Mutating a nanobody against the putative monooxygenase YcnE

The target is the putative monooxygenase YcnE from unclassified Chloroflexota: MIMITGNFAIVPSRRGEFLAFARELVEQERDTPGCLAFAIYEDVTRENHFLMLEQWADSEALDHHTATPEFDQNDSALNSFIDGEPGWDEYEFDA

The starting nanobody, numbered sequentially along its chain: EVQLVESGGGVVQPGGSLRLSCVASRIDSRIIRLAWYRQTPGNQRDWLATISIKGTATYADSVKGRFTVSRDNAKNTVYLQMNSLRPEDTALYYCRDALFAYWGQGTLVTVSS

The two are predicted to dock like this:
């Protein structure tokens, strides 16, 4: 099992657009084969600061997903909202 | 900001081998999960392989058995070993952070007699 965390802030003036994008992204990603969990949480103490949490069954599922044109489109869109530098981490667990 | 730099491209004869390298430009930047792509003029980038931080590799069918991805975490470097090269492997080769859209500039590989 692979867990991915992403911490980021968004451009405040684009909050409404981001939330609409984020809802669609979460719905799409939860339907992806091998996606065990996908959620976006907002830091209750820092407006416009988010944690993206992903869980994937294995490298086969994750890597085939990240190789798709749809992933590239969604990644590009996500990055367009980000203010500053995001922080991504990966954790691998034996089954 | 993390910048990725590819190197090791060149001209090689059919059947030959070549090893590409991908290095993060800053020593304090860690490559977590890295993918290799290639591109020919007028075409989209083709995914080739991805390697996790623990060294688990996934390959596109087109290169499985000929290409091997590996990493040296002490050097913050990921390698693509290309064996049994064919003229159709001629392309610009890129590394990319697989989880995030940081791309290198690419390194040219030409396979010709």
């Amino acid at each position: 099992m692979i867990m991915i965390t992403g911490n980021f802030a968004i451009v405040p003036s684009r909050r409404g657009e981001f939330l609409a994008f984020a809802r669609e992204l979460v719905e799409q990603e939860r339907d992806t084969p091998g996606c065990l969990a996908f959620a976006i949480y907002e830091d209750v103490t820092r407006e416009n600061h988010f944690l993206m949490l992903e869980q994937w069954a294995d490298s086969e599922a994750l890597d085939h997903h990240t190789a798709t044109p749809e992933f590239d489109q969604n990644d590009s869109a996500l990055n367009s909202f980000i203010d500053g530098e995001p922080g991504w981490d990966e954790y691998e667990f034996d089954a | 900001e993390v910048q990725l730099v590819e190197s090791g491209g060149g001209v090689v004869q059919p059947g030959g081998s070549l090893r590409l390298s991908c290095v993060a430009s800053r020593i304090d930047s860690r490559i977590i999960r890295l993918a290799w792509y290639r591109q020919t003029p007028g075409n989209q980038r083709d995914w080739l392989a991805t390697i996790s931080i623990k060294g688990t590799a996934t390959y596109a069918d087109s290169v499985k058995g000929r290409f091997t991805v590996s990493r040296d975490n002490a050097k913050n470097t990921v390698y693509l070993q290309m064996n049994s090269l064919r003229p159709e492997d001629t392309a610009l080769y890129y590394c990319r952070d697989a989880l995030f859209a940081y791309w290198g500039q690419g390194t040219l590989v030409t396979v010709s007699s």

All structures and binding changes here are computed by a model of the interface, and none is measured.

The first candidate is T50Y/I53H, in CDR2. T50 rests against target D63, while I53 only grazes target E90 and E92. Predicted binding is much weaker, and no reliable bound structure emerges. Tyrosine may be too bulky for the space beside D63, though its effect cannot be separated from the histidine's. The starting design remains the parent sequence.

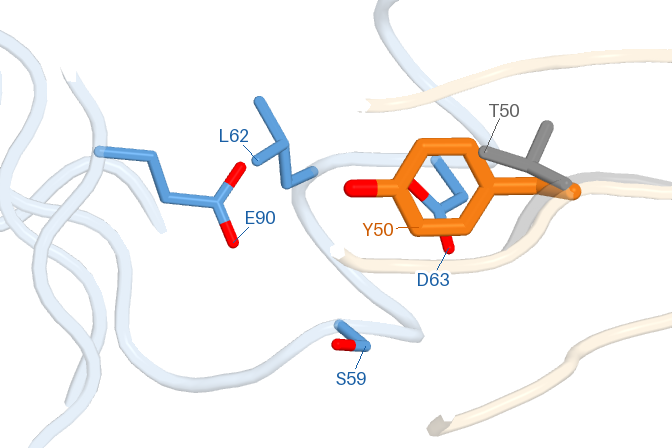
T50Y laid onto the parent pose near target S59, L62, D63 and E90, with the old side chain gray, the new one orange and target residues blue. Throughout, dashed lines are the polar contacts of just the one model drawn; the text counts only contacts that most of the models share.

L99N/F100L changes CDR3, where L99 lies against target I4 and F100 against target W88, both strand residues. This candidate is expected to be a far weaker binder and is dropped. Its placement is uncertain, but a polar amide and a smaller, nonaromatic side chain plausibly cover this hydrophobic surface less well.

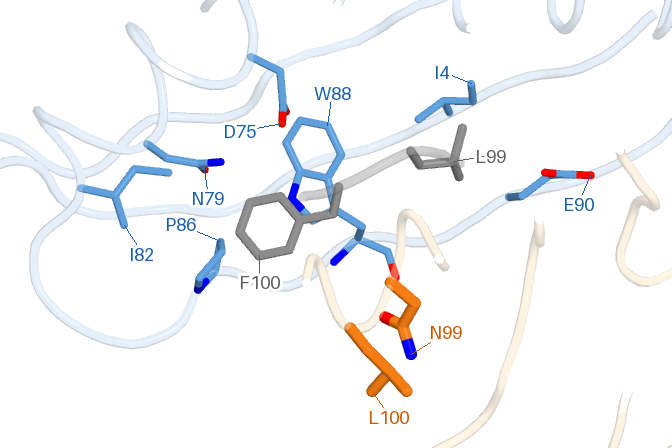
L99N/F100L overlaid on the parent pose, near target I4, P86 and W88.

In T58K/F100R, the CDR2 threonine that hydrogen-bonds to target D63 and the ring on target W88 both become cationic. The modelled interaction gets weaker, so the parent sequence stays. R100 keeps contact with W88 and forms a salt bridge to target D75, but K58 only brushes target E60. Binder W47 and T50 also lose their hold on target D63, H64 and A67. The loosened grip on this helix may outweigh the contacts gained.

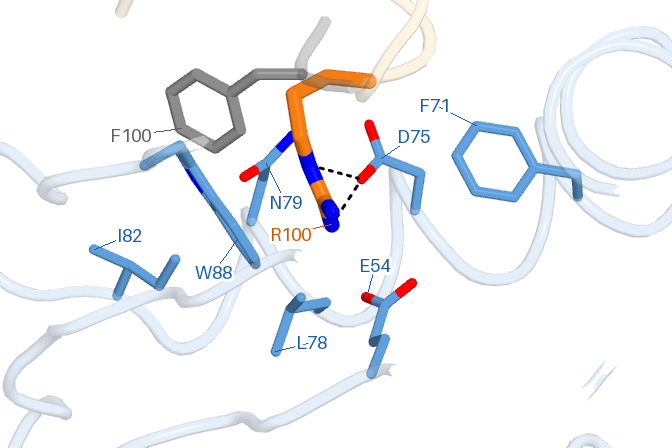
F100R among target residues including F71, D75 and W88.

Next is R33H/F100L. R33, in CDR1, forms salt bridges with target D63 and E90, hydrogen-bonds to target S59 and leans on target L62, while F100 touches target W88. The pair is predicted to be strongly deleterious and is discarded, with no dependable pose. Histidine is short and mostly uncharged, so it probably cannot link the two acids, although F100L may share the blame.

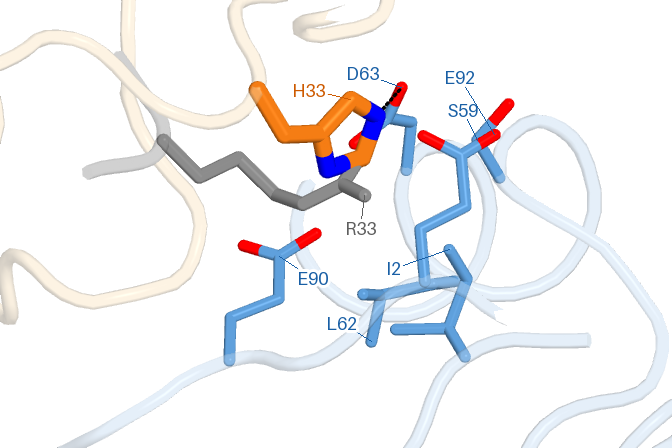
R33H with target S59, L62, D63 and E90.

A101G removes a methyl group from a CDR3 residue whose backbone hydrogen-bonds to target D75. Predicted binding is stronger, and this becomes the parent sequence. G101 hardly contacts D75, but binder R96 gains a salt bridge to that aspartate and binder L99 now reaches target W88. Glycine's backbone freedom may let the loop settle so that its neighbours fit better.

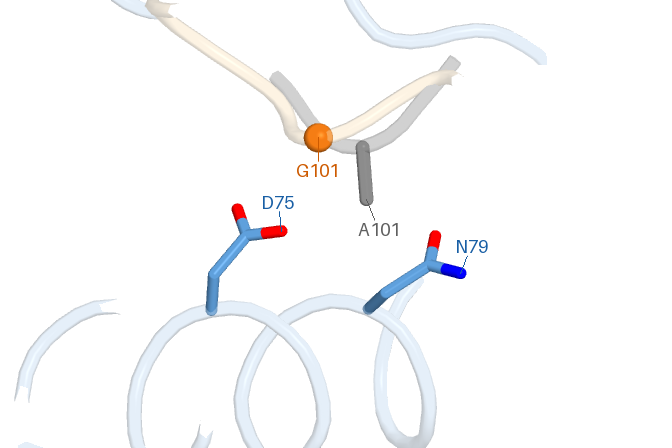
A101G beside target D75 and N79.

L99K puts a charge in place of the leucine lying on target I4 and W88. The mutation is expected to hurt and is not kept. K99 forms a salt bridge with target E54 and stays on W88, but leaves I4, and binder R96 slips off target F71. The ion pair apparently does not repay the lost hydrophobic contact and the cost of taking a charge out of water.

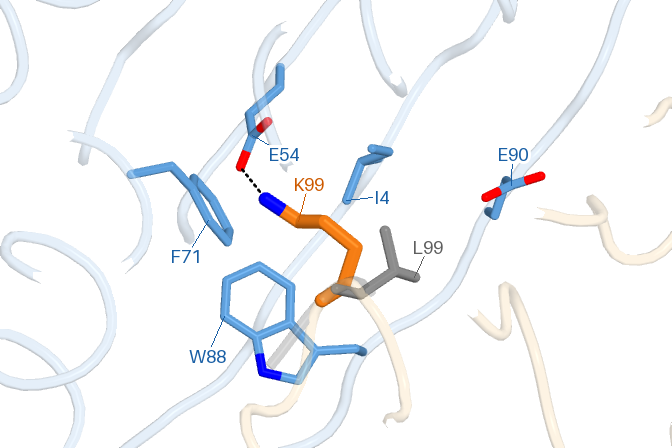
L99K with target I4, E54, F71 and W88.

T56D/R96Y alters a CDR2 threonine that skims target S59 and E92, along with the CDR3 arginine that lies on target F71 and pairs with target D72 and D75. The modelled interaction gets much weaker, and the parent sequence is retained. The complex cannot be placed with confidence. Removing a positive charge and adding a negative one would both be expected to suit this acidic surface poorly.

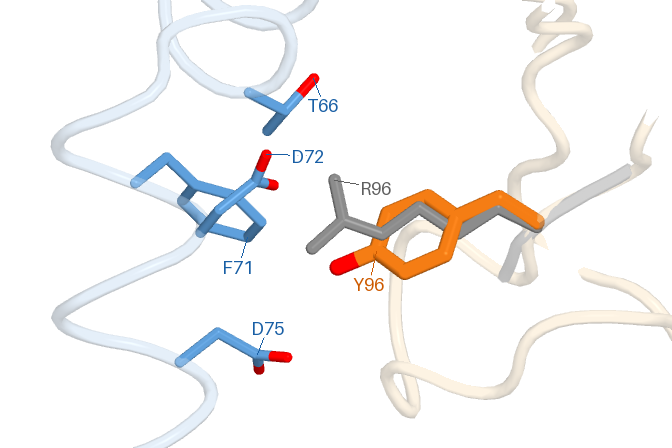
R96Y superimposed on the parent pose, with target T66, F71, D72 and D75.

R33Y/R96W exchanges arginines for aromatics, at the position paired with target D63 and E90 and the one paired with target D72 and D75. Predicted binding is far weaker, and the candidate is set aside. There is no trustworthy structure to inspect, but neutral rings cannot form these salt bridges, which is a likely cause.

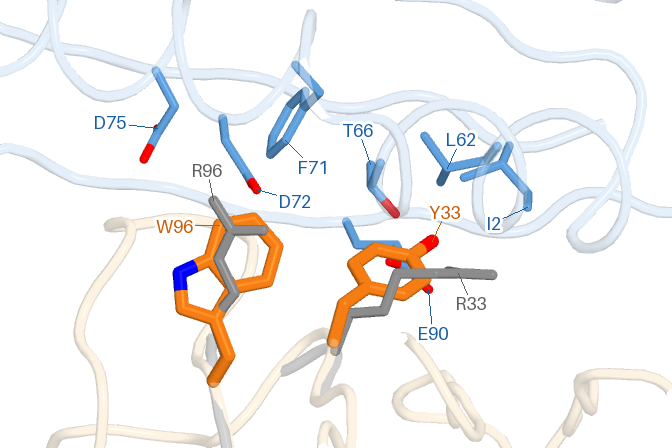
R33Y/R96W laid onto the parent pose near target L62, F71, D72, D75 and E90.

R33K/L99I preserves the charge facing target D63 and E90 and the hydrophobic character facing target I4 and W88. It is expected to hurt badly and is not carried forward. The model finds no convincing pose. Lysine lacks arginine's broad, hydrogen-bonding guanidinium group, and isoleucine branches closer to the backbone than leucine, so shape may matter at either site.

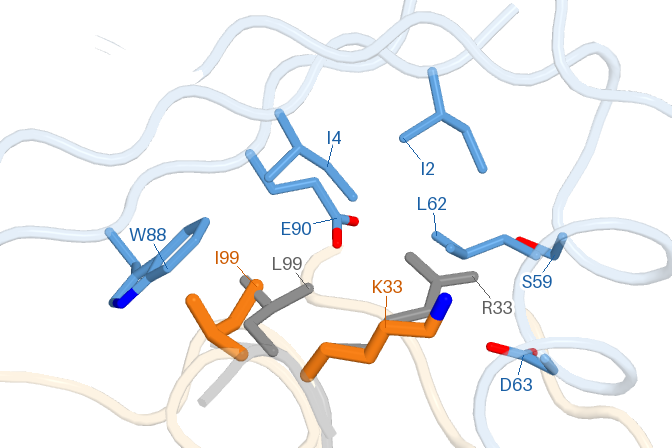
R33K/L99I overlaid on the parent pose, with target I4, D63, W88 and E90.

I53N/R96S places small polar residues at I53, on the fringe of target E90 and E92, and at R96, which engages target F71, D72 and D75. A much weaker binder is expected, so the parent sequence stands. The binding geometry is unresolved. Serine has neither the reach nor the charge of arginine, a reasonable explanation even though I53N is not tested alone.

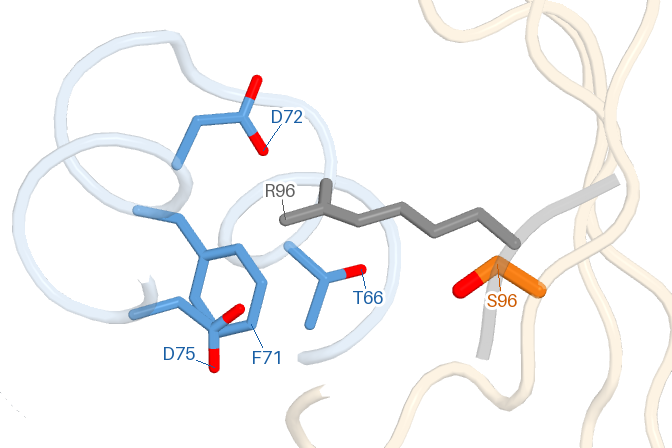
R96S with target T66, F71, D72 and D75.

G101K adds a long cationic side chain where glycine only just meets target D75. The mutation is predicted to be about neutral, and G101 is kept. K101 pairs with target D72 and lies along D75, while binder R96 loses its contacts with target F71 and D75. The lysine seems to compete for the acidic patch that R96 already serves, trading one interaction for another.

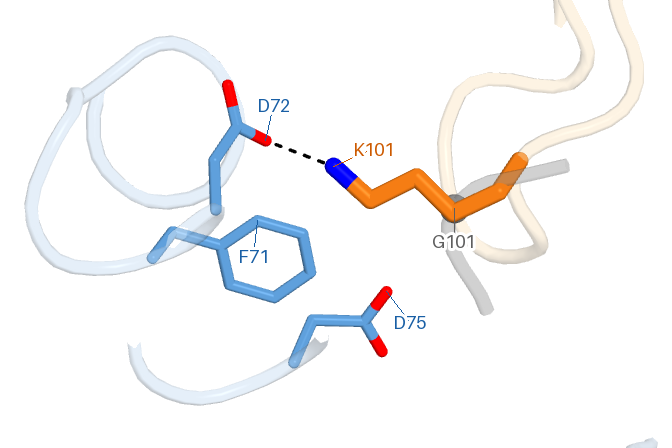
G101K next to target F71, D72 and D75.

R33N/I53Y shortens the residue spanning target D63 and E90 and enlarges the one at the edge of target E90 and E92. The modelled interaction gets far weaker, and neither mutation is kept. No pose is reliable. Asparagine is probably unable to replace the arginine's salt bridges, and the tyrosine's part is unknown.

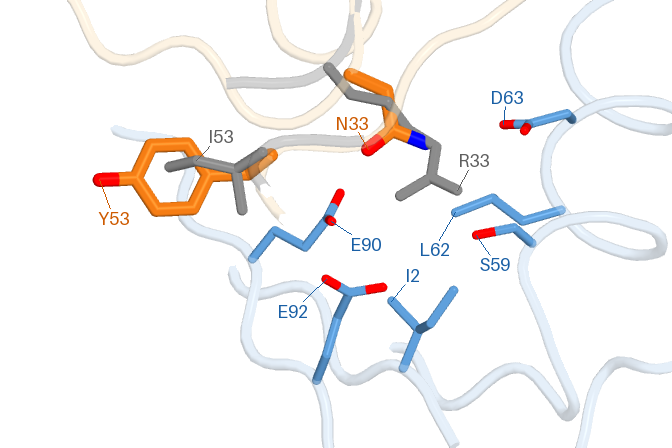
R33N/I53Y superimposed on the parent pose near target S59, D63, E90 and E92.

I32S/R33Y changes adjacent CDR1 residues that both touch target E90, with R33 also holding target S59, L62 and D63. It is predicted to be highly deleterious, leaving the parent sequence in place. The bound arrangement is again uncertain. Loss of the arginine would fit the other results at position 33, though serine also removes a hydrophobic side chain.

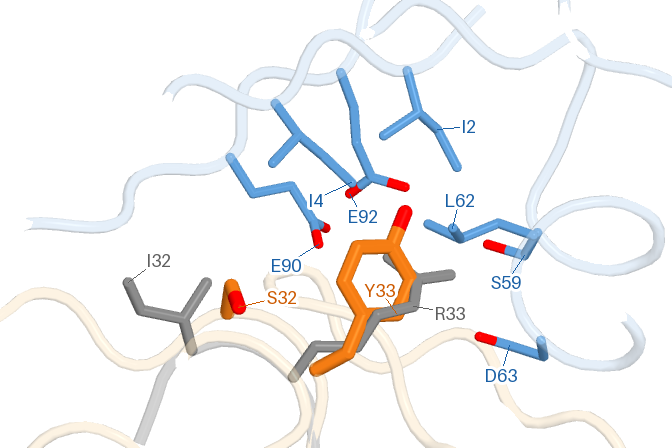
I32S/R33Y laid onto the parent pose, with target S59, L62, D63 and E90.

A98V/L99F enlarges two nonpolar CDR3 residues. A98 scarcely reaches target T66 and F71, and L99 sits on target I4 and W88. The pair is expected to help and joins A101G in the parent sequence. V98 now presses against T66 and F71. F99 keeps I4 and W88, extends to target L62 and hydrogen-bonds to W88 through its backbone. Together they appear to fill the hydrophobic space between the target's helices and strands more completely, though neither can be credited alone.

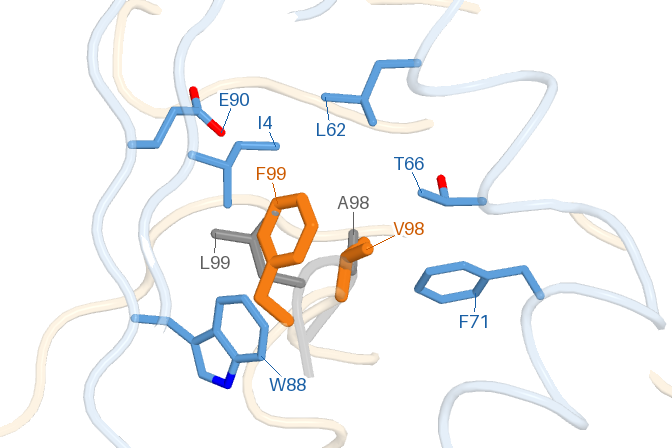
A98V/L99F among target I4, L62, T66, F71 and W88.

S29V/F100Y combines a CDR1 position that has no lasting target contact with the ring now resting on target P86 and W88. The modelled interaction gets stronger, and both mutations enter the parent sequence. Y100 lies against target G87 and W88 and hydrogen-bonds to the W88 backbone, and binder F99 picks up target F71. Binder S52 and K54 lose hydrogen bonds to target E92. Keeping a ring while adding a hydrogen bond is a plausible source of the gain, but V29, still without steady contact, could act indirectly.

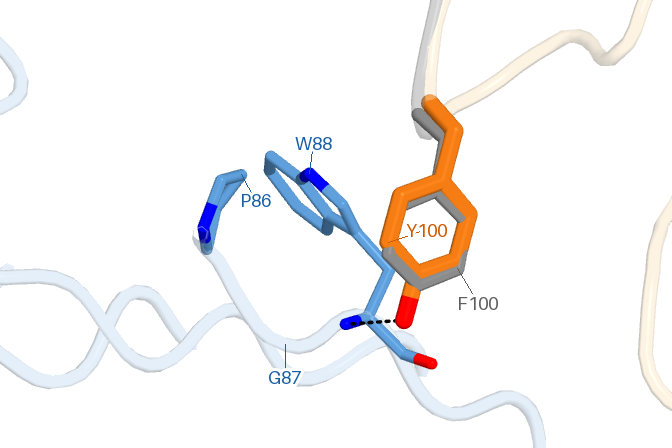
F100Y beside target P86, G87 and W88.

F99I/Y100I substitutes branched aliphatic side chains for F99, which touches target I4, L62, F71 and W88, and Y100, which touches target G87 and W88. Predicted binding is much weaker, and the parent sequence is unchanged. I99 retains only I4 and W88, I100 makes no persistent contact, and the hydrogen bonds to W88 disappear. Hydrophobicity alone seems insufficient without the reach and flat shape of the rings.

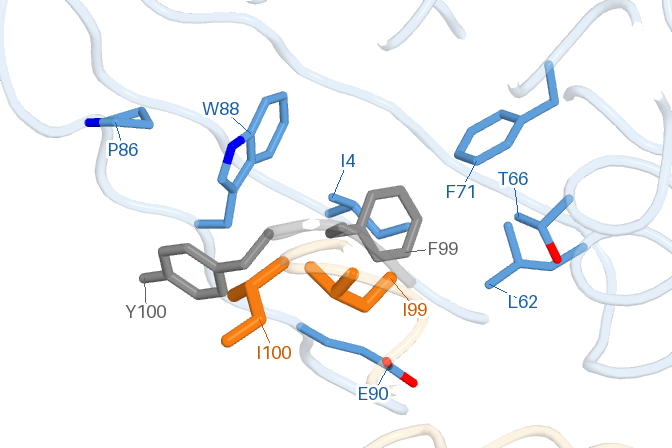
F99I/Y100I with target I4, L62, F71, P86 and W88.

The best design overall carries S29V/A98V/L99F/F100Y/A101G. Its interface is confidently modelled, and it is expected to be a far stronger binder than the starting nanobody.

Its sequence is: EVQLVESGGGVVQPGGSLRLSCVASRIDVRIIRLAWYRQTPGNQRDWLATISIKGTATYADSVKGRFTVSRDNAKNTVYLQMNSLRPEDTALYYCRDVFYGYWGQGTLVTVSS

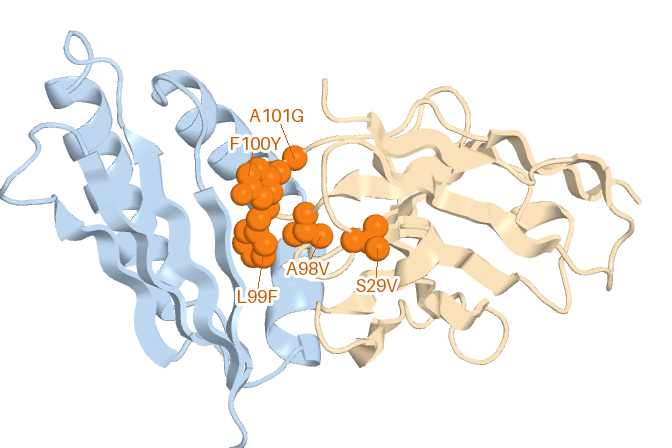
The whole final complex, with the target pale blue, the binder pale orange and side chains that differ from the start as orange spheres.

The predictions favor a binder that meets this target's acids with arginines and covers its hydrophobic patch with CDR3. Binder R33 links target D63 and E90, and binder R96 pairs with target D72. Every candidate replacing either is predicted to bind far more weakly, although each also carries a second mutation. Binder W47, T50 and T58 hold the target helix around D63, and the candidates changing those threonines give no reason to replace them.

In CDR3, the favored combination is valine at 98 against target T66 and F71, phenylalanine at 99 among target I4, L62, F71 and W88, tyrosine at 100 along target G87 and W88, and glycine at 101, where lysine does about as well. The predictions argue against polar or charged residues at 99, against giving up the rings at 99 and 100, and against adding a salt bridge at the expense of existing packing.